# Substitutions in a minibinder against Protein G12

The target is Protein G12 from Hermetia illucens.

Target sequence: MKVLALVLAAVALCSAAPREEGPGCRAPNGGGLVPVLEEFIDMIPLDQVLEILLTAITSDPEVQTVMEYLSGEEFHGILLSIKNDPEFNDLISFCCQELYIDAAYYINFVLGILGFPEIRSDRAYRAGGLKGMLDEILALVPLDALESLLNEKLATDYYLQLAFKKINSDEFGAVIERLQANVAYVDMKDRLRGYGVDVDGIIDFINKIFHR

Starting binder sequence: HLSPKEKAKKKRKKRLKIMSKWYKVLLFFARELLAFREEELAELEEELADGDGDDDEEIKAKIKKLKARIKTMKKIIKKHTKKHEDVKAEIKQ

Predicted complex (target, then binder):
Amino acid sequence: MKVLALVLAAVALCSAAPREEGPGCRAPNGGGLVPVLEEFIDMIPLDQVLEILLTAITSDPEVQTVMEYLSGEEFHGILLSIKNDPEFNDLISFCCQELYIDAAYYINFVLGILGFPEIRSDRAYRAGGLKGMLDEILALVPLDALESLLNEKLATDYYLQLAFKKINSDEFGAVIERLQANVAYVDMKDRLRGYGVDVDGIIDFINKIFHR
Amino acid sequence: HLSPKEKAKKKRKKRLKIMSKWYKVLLFFARELLAFREEELAELEEELADGDGDDDEEIKAKIKKLKARIKTMKKIIKKHTKKHEDVKAEIKQ
């Protein structure tokens, strides 16, 4: 269930966009996927989650090591290869035009911060604090309630149904296959495994959720 | 030629610069969440003012809860903004 917390952090990135009226991604009459995602996010005490994250950045050496890696050339290269993928750009356009989510805004903001000079990280392996942080966040997430809401919305909400169709499409699958073949991405998974992250369990859970 | 002490200081300064940038990212999203909550509050307050009174007690309960969330979030943002400024100050030493 650590994956659900991470997925919801990414969804919080999308749902924290009170600027849905931006020139690129108009939401007619407040529609689209955002209101649905807001219902999921309202079940999570995000203020407490953010407190845990902000505290860990300044105090936990393993979290700091992971953040150093994520600020480095290898992770930045993974993000650039995805950003430059033509079918990924079609998916960004789909998010904007059909789901009314400006995913490019959040991606460009993160890339802008990470685009400063190359930083080479030590490859020192250490386990412990990251798992503890993830477990603490997971304990705040009401997984049964979220699953019940997911089942309800998948049966009733046009935009969530449309998002799930797209995730299961050949176009999305092709982007995922190229990512899975990326040597830097494979190395990233190995590094996360070294930090004690159950990467394979996370991937299996994501597949179970999105291939329903 | 750097002594072991000077090497450790340079490595810590590099780490602090990386942490400062990720602090910027997290505080950005925290402030975006606060702005969303404040807009939601304004919408609820408008709904209360425009309503016939049918749902007034339910709306008032939502407003009270939301105001408490906003207060907590402002406190968290203030605390960690100060911590971020301390990190930036240490980088400059």
């Amino acid at each position: 269930m650590k994956v659900l917390a991470l997925v919801l952090a990414a969804v919080a990135l999308c749902s924290a966009a009170p600027r849905e009226e931006g020139p690129g991604c108009r939401a007619p009459n407040g529609g689209g996927l955002v209101p649905v995602l807001e219902e999921f996010i309202d079940m999570i005490p995000l203020d407490q989650v953010l407190e845990i994250l902000l505290t860990a950045i300044t105090s936990d050496p393993e979290v700091q090591t992971v953040m150093e890696y994520l600020s480095g050339e290898e992770f930045h290269g993974i993000l650039l290869s995805i950003k430059n993928d033509p079918e990924f750009n079609d998916l960004i356009s789909f998010c904007c035009q059909e789901l009314y989510i400006d995913a490019a805004y959040y991606i460009n903001f993160v890339l802008g911060i990470l685009g400063f000079p190359e930083i080479r990280s030590d490859r020192a392996y250490r386990a412990g604090g990251l798992k503890g942080m993830l477990d603490e966040i997971l304990a705040l997430v009401p997984l049964d309630a979220l699953e019940s809401l997911l089942n309800e919305k998948l049966a009733t909400d046009y935009y969530l149904q449309l998002a799930f169709k797209k995730i299961n499409s050949d176009e999305f699958g092709a982007v995922i296959e190229r990512l899975q073949a990326n040597v830097a991405y494979v190395d990233m998974k190995d590094r996360l495994r070294g930090y004690g992250v159950d990467v394979d369990g996370i991937i299996d859970f994501i597949n179970k959720i999105f291939h329903r | 030629h750097l002594s072991p002490k000077e090497k450790a200081k340079k490595k810590r300064k590099k780490r602090l610069k990386i942490m400062s940038k990720w602090y910027k990212v997290l505080l950005f999203f925290a402030r975006e969440l606060l702005a969303f909550r404040e807009e939601e509050l304004a919408e609820l307050e408008e709904e209360l003012a425009d309503g016939d009174g049918d749902d007034d007690e339910e709306i008032k309960a939502k407003i009270k809860k939301l105001k408490a969330r906003i207060k907590t979030m402002k406190k968290i943002i203030k605390k960690h903004t100060k911590k971020h400024e301390d990190v930036k100050a240490e980088i400059k030493q």

All structures and outcomes here are computational predictions, and none has been confirmed by experiment.

## Step 1: W22F/F36Y

In binder helix 1, W22 touches target M67, L70 and L114 and hydrogen-bonds to S71 and the M67 backbone, while F36 rests on target E38. What does W22F/F36Y do?

The modelled interface improves, and this design becomes the reference, the best so far, on which the next step builds. F22 keeps only target M67, and Y36 meets target K2 and L6. The tryptophan's hydrogen bonds seem dispensable, though neither substitution can be credited alone.

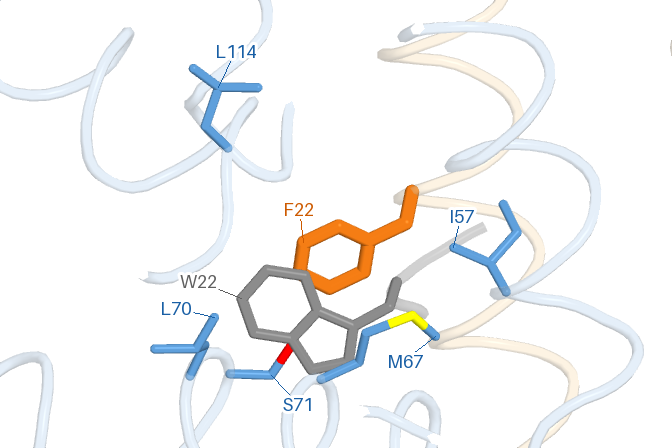
W22F near target I57, M67, L70, S71 and L114, with the old side chain gray, the new one orange and target residues blue. These views use one predicted model apiece and draw its polar contacts as dashes; the text counts only contacts that most of the models share.

## Step 2: V25E/E32F

Binder V25 has no steady partner in the reference, and E32, also in helix 1, touches target A9. How does V25E/E32F compare?

It ranks lower and is dropped. The binder shifts, F32 reaches target A16, A17 and P18, and E25 finds no lasting partner. A charge beside the helix's nonpolar face may be costly, but either substitution could be responsible.

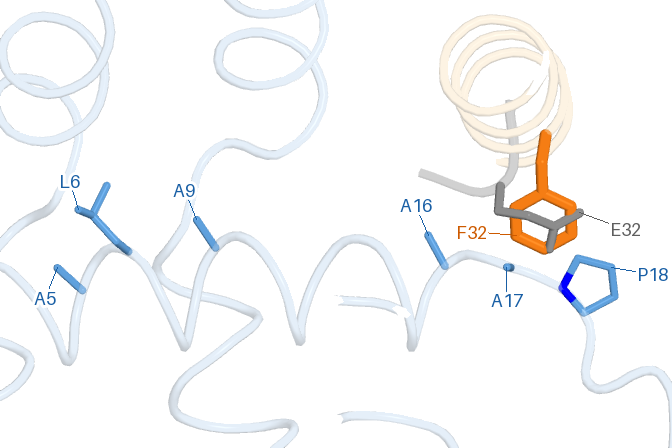
E32F with target A9, A16, A17 and P18.

## Step 3: F22V/L33M

Binder F22 lies against target M67, and L33, farther along helix 1, against target L6 and L46. What follows from F22V/L33M?

The pair is predicted to be strongly deleterious and is discarded. The binder cannot be placed reliably, so no contacts explain the result.

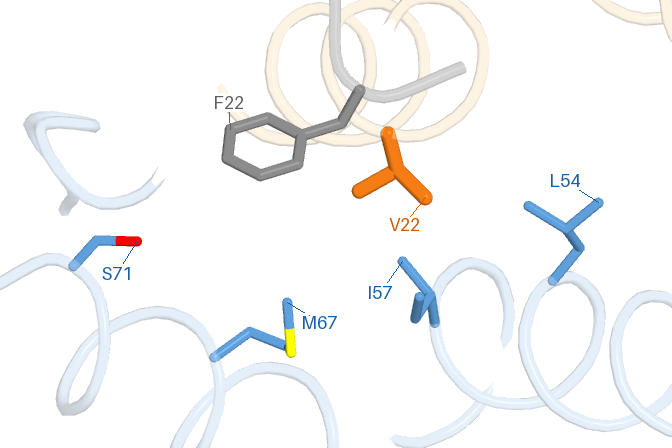
F22V with target L54, I57, M67 and S71.

## Step 4: I76A

In binder helix 2, I76 leans on target E51. What is the effect of I76A?

The modelled interface deteriorates, so isoleucine stays. A76 makes no steady contact, and the binder shifts, separating its Y23 from target I57 and its L27 from target L54. Some bulk at position 76 may help to position helix 1.

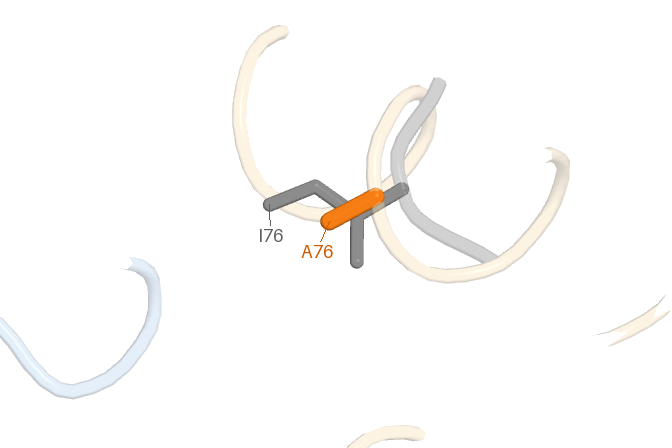
I76A, with the old binder overlaid on the new pose and no target residue near enough to draw.

## Step 5: Y23F

Binder Y23, in helix 1, sits against target L54, I57 and T58. What happens when Y23F removes its hydroxyl?

The design ranks higher and becomes the reference. F23 keeps the same partners, while binder F22, F28 and Y36 gain target L70, F109 and E38, respectively. This largely nonpolar patch probably prefers a ring with no hydroxyl to strip of water.

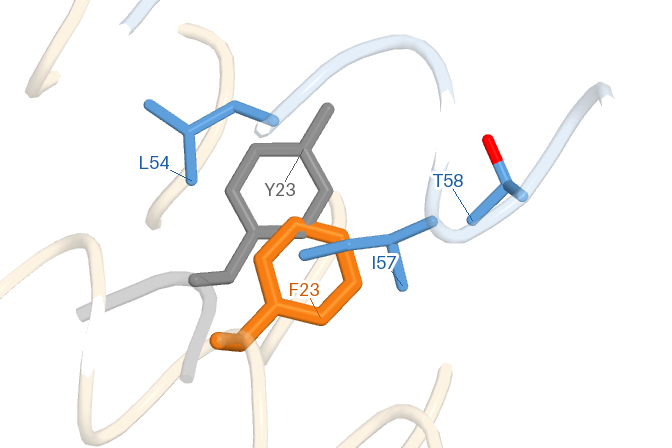
Y23F with target L54, I57 and T58.

## Step 6: F22M/E32V

Binder F22 now contacts target I57, M67, L70 and L114, whereas E32 only grazes target A16, P18 and R19. How does F22M/E32V fare?

It is computed to be highly unfavorable, and the reference stands. M22 loses target L70 and L114, and V32 merely brushes target A16 and P18. The missing ring may contribute, although this step cannot separate the substitutions.

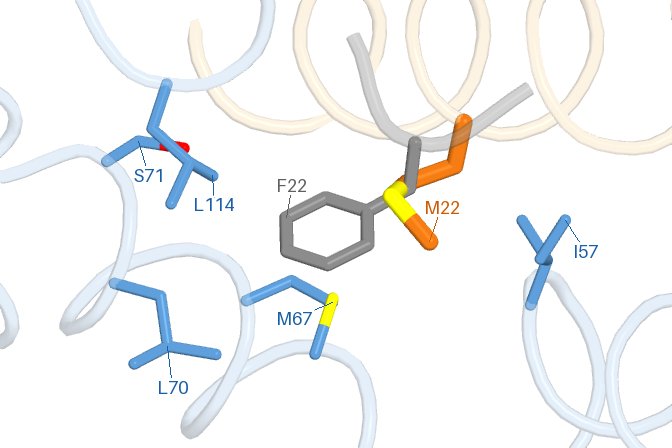
F22M with target I57, M67, L70, S71 and L114.

## Step 7: K21F/F23V

On helix 1, binder K21 touches target I113, and F23 covers target L54, I57 and T58. Where does K21F/F23V rank?

Far lower, and it is set aside. No trustworthy placement of the binder emerges, leaving the structural cause open.

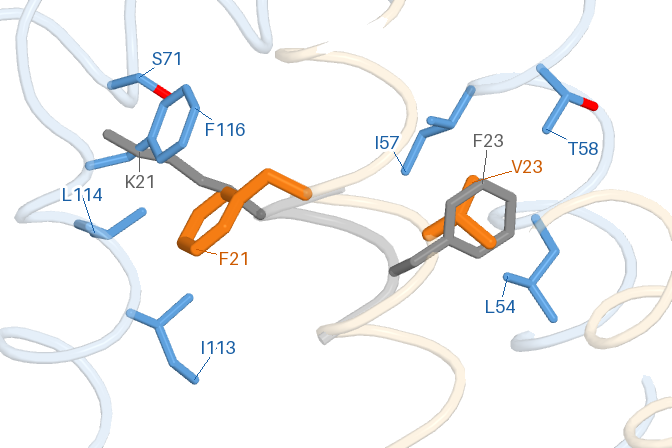
K21F/F23V with target L54, I57, T58, I113 and F116.

## Step 8: K24G

Binder K24, in helix 1, also rests on target I113. What comes of removing its side chain with K24G?

The substitution is predicted to be deleterious, so lysine remains. G24 has no stable contact, and binder M19 loses target Q64. Lysine's hydrocarbon stem probably supplies useful packing, and glycine may also loosen the helix.

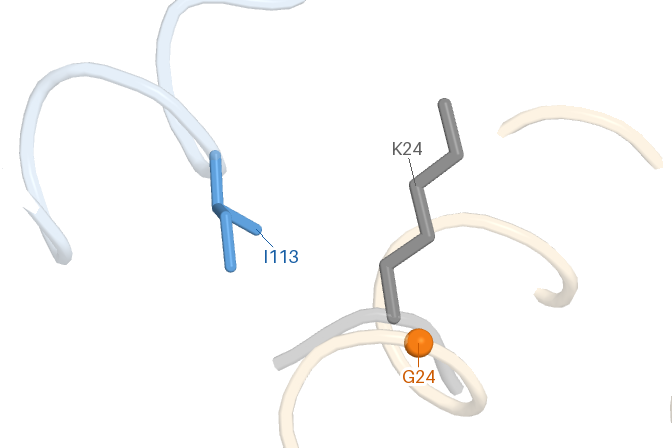
K24G with target I113.

## Step 9: F22M

Binder F22 still meets target I57, M67, L70 and L114. What does F22M do alone?

The modelled interface deteriorates, and F22 is retained. M22 holds target I57 and M67 but again misses L70 and L114, suggesting that a flexible chain fills this site less well than a phenyl ring. The larger decline in step 6 implies that E32V adds a cost there.

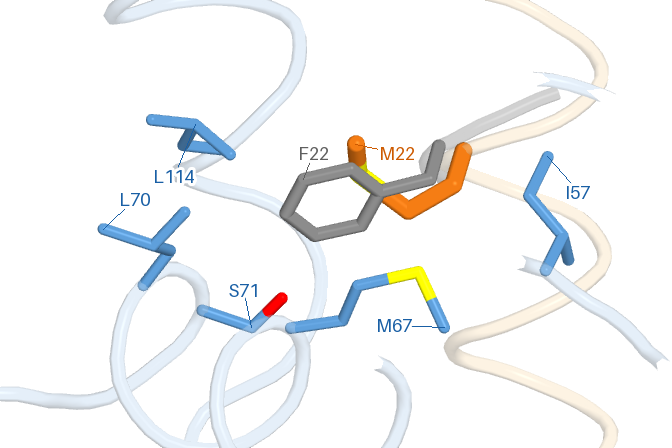
F22M beside target I57, M67, L70, S71 and L114.

## Step 10: F23V

With binder F23 lying across target L54, I57 and T58, how does F23V perform by itself?

It ranks lower and is not kept. V23 only skims those residues, probably because it is too short, and binder L27 loses target L54. The drop is milder than in step 7, so K21F likely contributes there.

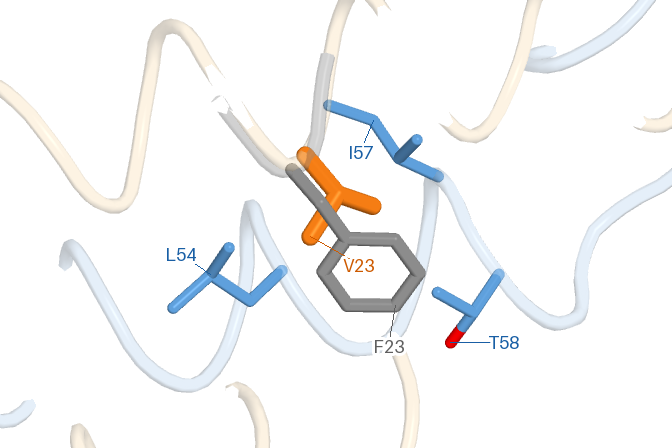
F23V with target L54, I57 and T58.

## Step 11: F23W

What if F23W enlarges the binder ring that contacts target L54, I57 and T58?

The modelled interface deteriorates sharply, and F23 stays. W23 loses target L54, while binder F22, L27 and H80 part from target I57, L54 and T55, respectively. The indole seems too bulky to let its neighbors settle.

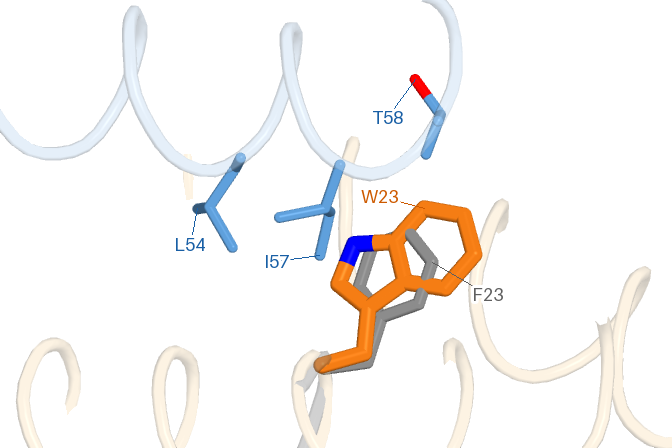
F23W with target L54, I57 and T58.

## Step 12: R15H/H80Y

Binder R15, in helix 1, hydrogen-bonds to target Q64 and forms a salt bridge with E68. In helix 2, binder H80 touches target L54 and T55. What does R15H/H80Y bring?

The pair ranks far lower and is discarded. H15 scarcely reaches target Q64, while Y80 keeps target L54 and hydrogen-bonds to E51 and T55. The lost salt bridge and thinner packing along helix 1 may outweigh these bonds, though each substitution's share is unknown.

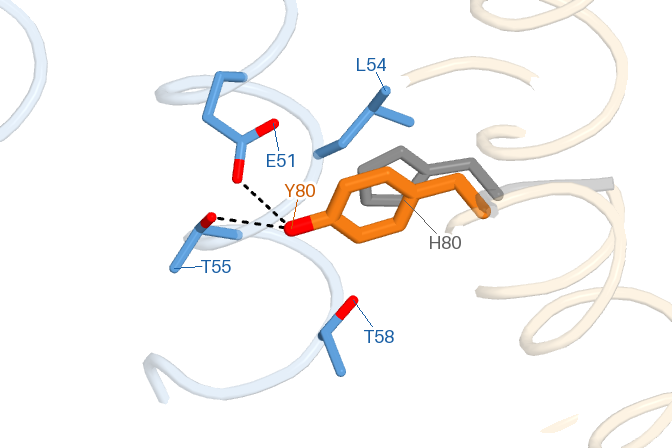
H80Y with target E51, L54, T55 and T58.

## Step 13: E32K

Binder E32 lightly brushes target A16, P18 and R19. What is the result of reversing its charge with E32K?

It is predicted to be neutral, and the reference is unchanged. K32 just reaches target Y105. This peripheral site seems to accept a long polar side chain of either charge.

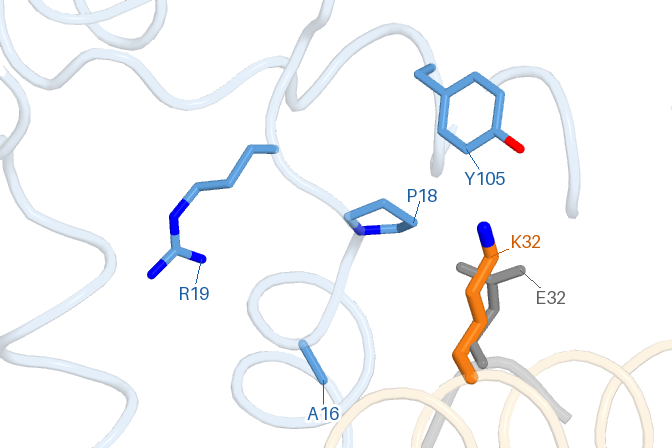
E32K with target A16, P18, R19 and Y105.

## Step 14: V25I/E40K

In helix 1, binder V25 now touches target I113, and E40 sits near the similarly charged target D42. How does V25I/E40K compare?

The pair is computed to be favorable and gives the new reference. I25 spans target I113 and L114, and K40 forms a salt bridge with target E38, although binder R37 loses its bridge to target D42. Added packing and relief of repulsion are both plausible causes, and neither is isolated.

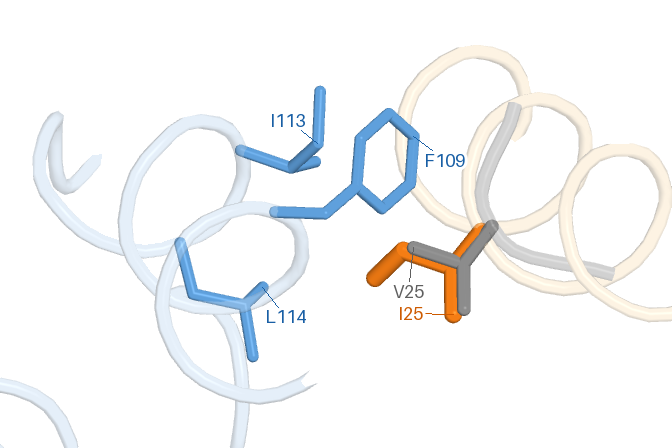
V25I with target F109, I113 and L114.

## Step 15: M19Y/K79N

Binder M19, in helix 1, contacts target I57 and T58, and K79, in helix 2, forms a salt bridge with target E51. What follows from M19Y/K79N?

The design ranks lower, so neither is kept. Y19 touches target I57, Q64 and M67 and hydrogen-bonds to Q64, but N79 lacks a steady partner. The broken salt bridge may be the cost, though the tyrosine could also fit poorly.

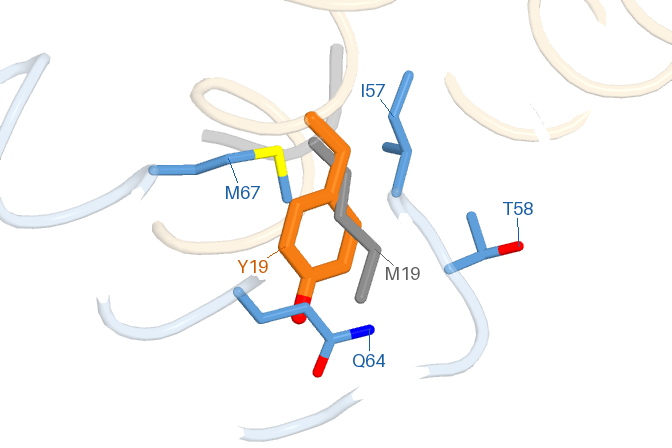
M19Y with target I57, T58, Q64 and M67.

## Step 16: I76T

Binder I76 now lies against target D47 and E51. What does the smaller, more polar side chain of I76T do?

The ranking is about the same, and I76 stays. T76 still touches target E51. Threonine branches like isoleucine and probably preserves support that alanine cannot give.

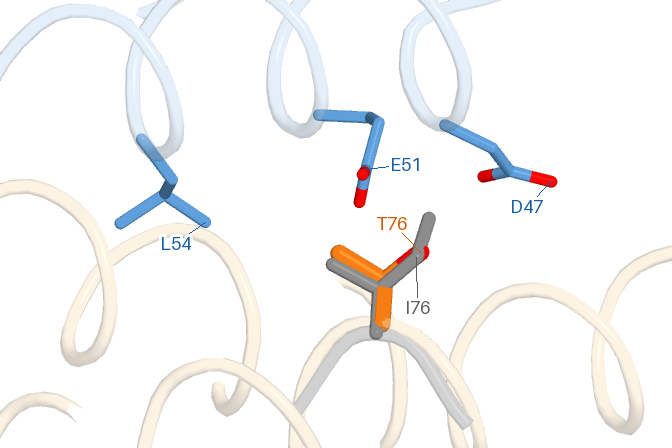
I76T with target D47, E51 and L54.

## Step 17: L33H

Binder L33 contacts target A16 and L46. How does L33H fare?

The substitution is predicted to be neutral and is not adopted. H33 keeps target L46, binder R37 switches its salt bridge from target D47 to D42, and binder E32 loses target Y105. This region apparently tolerates some rearrangement.

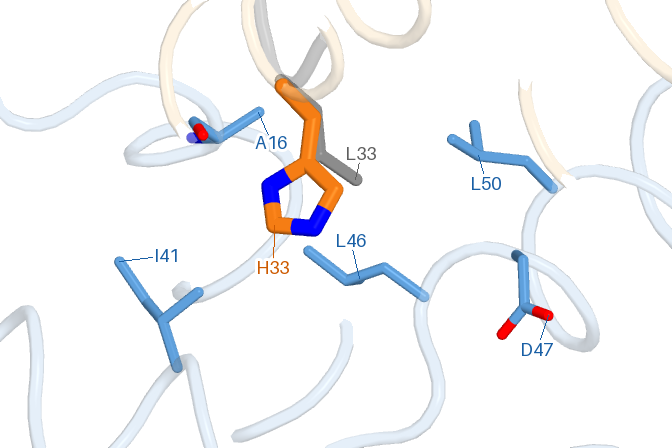
L33H with target A16, I41, L46, D47 and L50.

## The resulting design

The best design is the reference from step 14. It carries W22F/Y23F/V25I/F36Y/E40K and ranks far higher than the start, with a confidently predicted interface.

Final sequence: HLSPKEKAKKKRKKRLKIMSKFFKILLFFARELLAYREEKLAELEEELADGDGDDDEEIKAKIKKLKARIKTMKKIIKKHTKKHEDVKAEIKQ

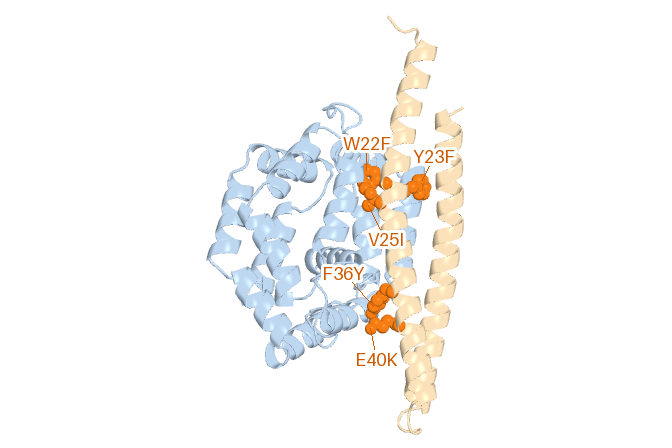
The final complex, with the target pale blue, the binder pale orange and side chains that differ from the start as orange spheres.

## What this target wants from a binder

The predictions favor a nonpolar face on binder helix 1, centered on F22 against target I57, M67, L70 and L114, and F23 against target L54, I57 and T58. Phenylalanine outranks methionine at position 22, and tyrosine, valine and especially tryptophan at 23. Binder K24 and I25 extend this face over target I113, and helix 2 supports it with a branched residue at 76, either isoleucine or threonine.

Around this core, the favored design sets positive charges against target acids: binder K21, R37, K40 and K79 pair with target E118, D47, E38 and E51, respectively, though none is tested alone. Binder position 32 tolerates lysine, and 33 histidine. The predictions argue against resizing the central rings, placing glycine at 24 or alanine at 76, and assuming that extra hydrogen bonds will repay lost packing or salt bridges.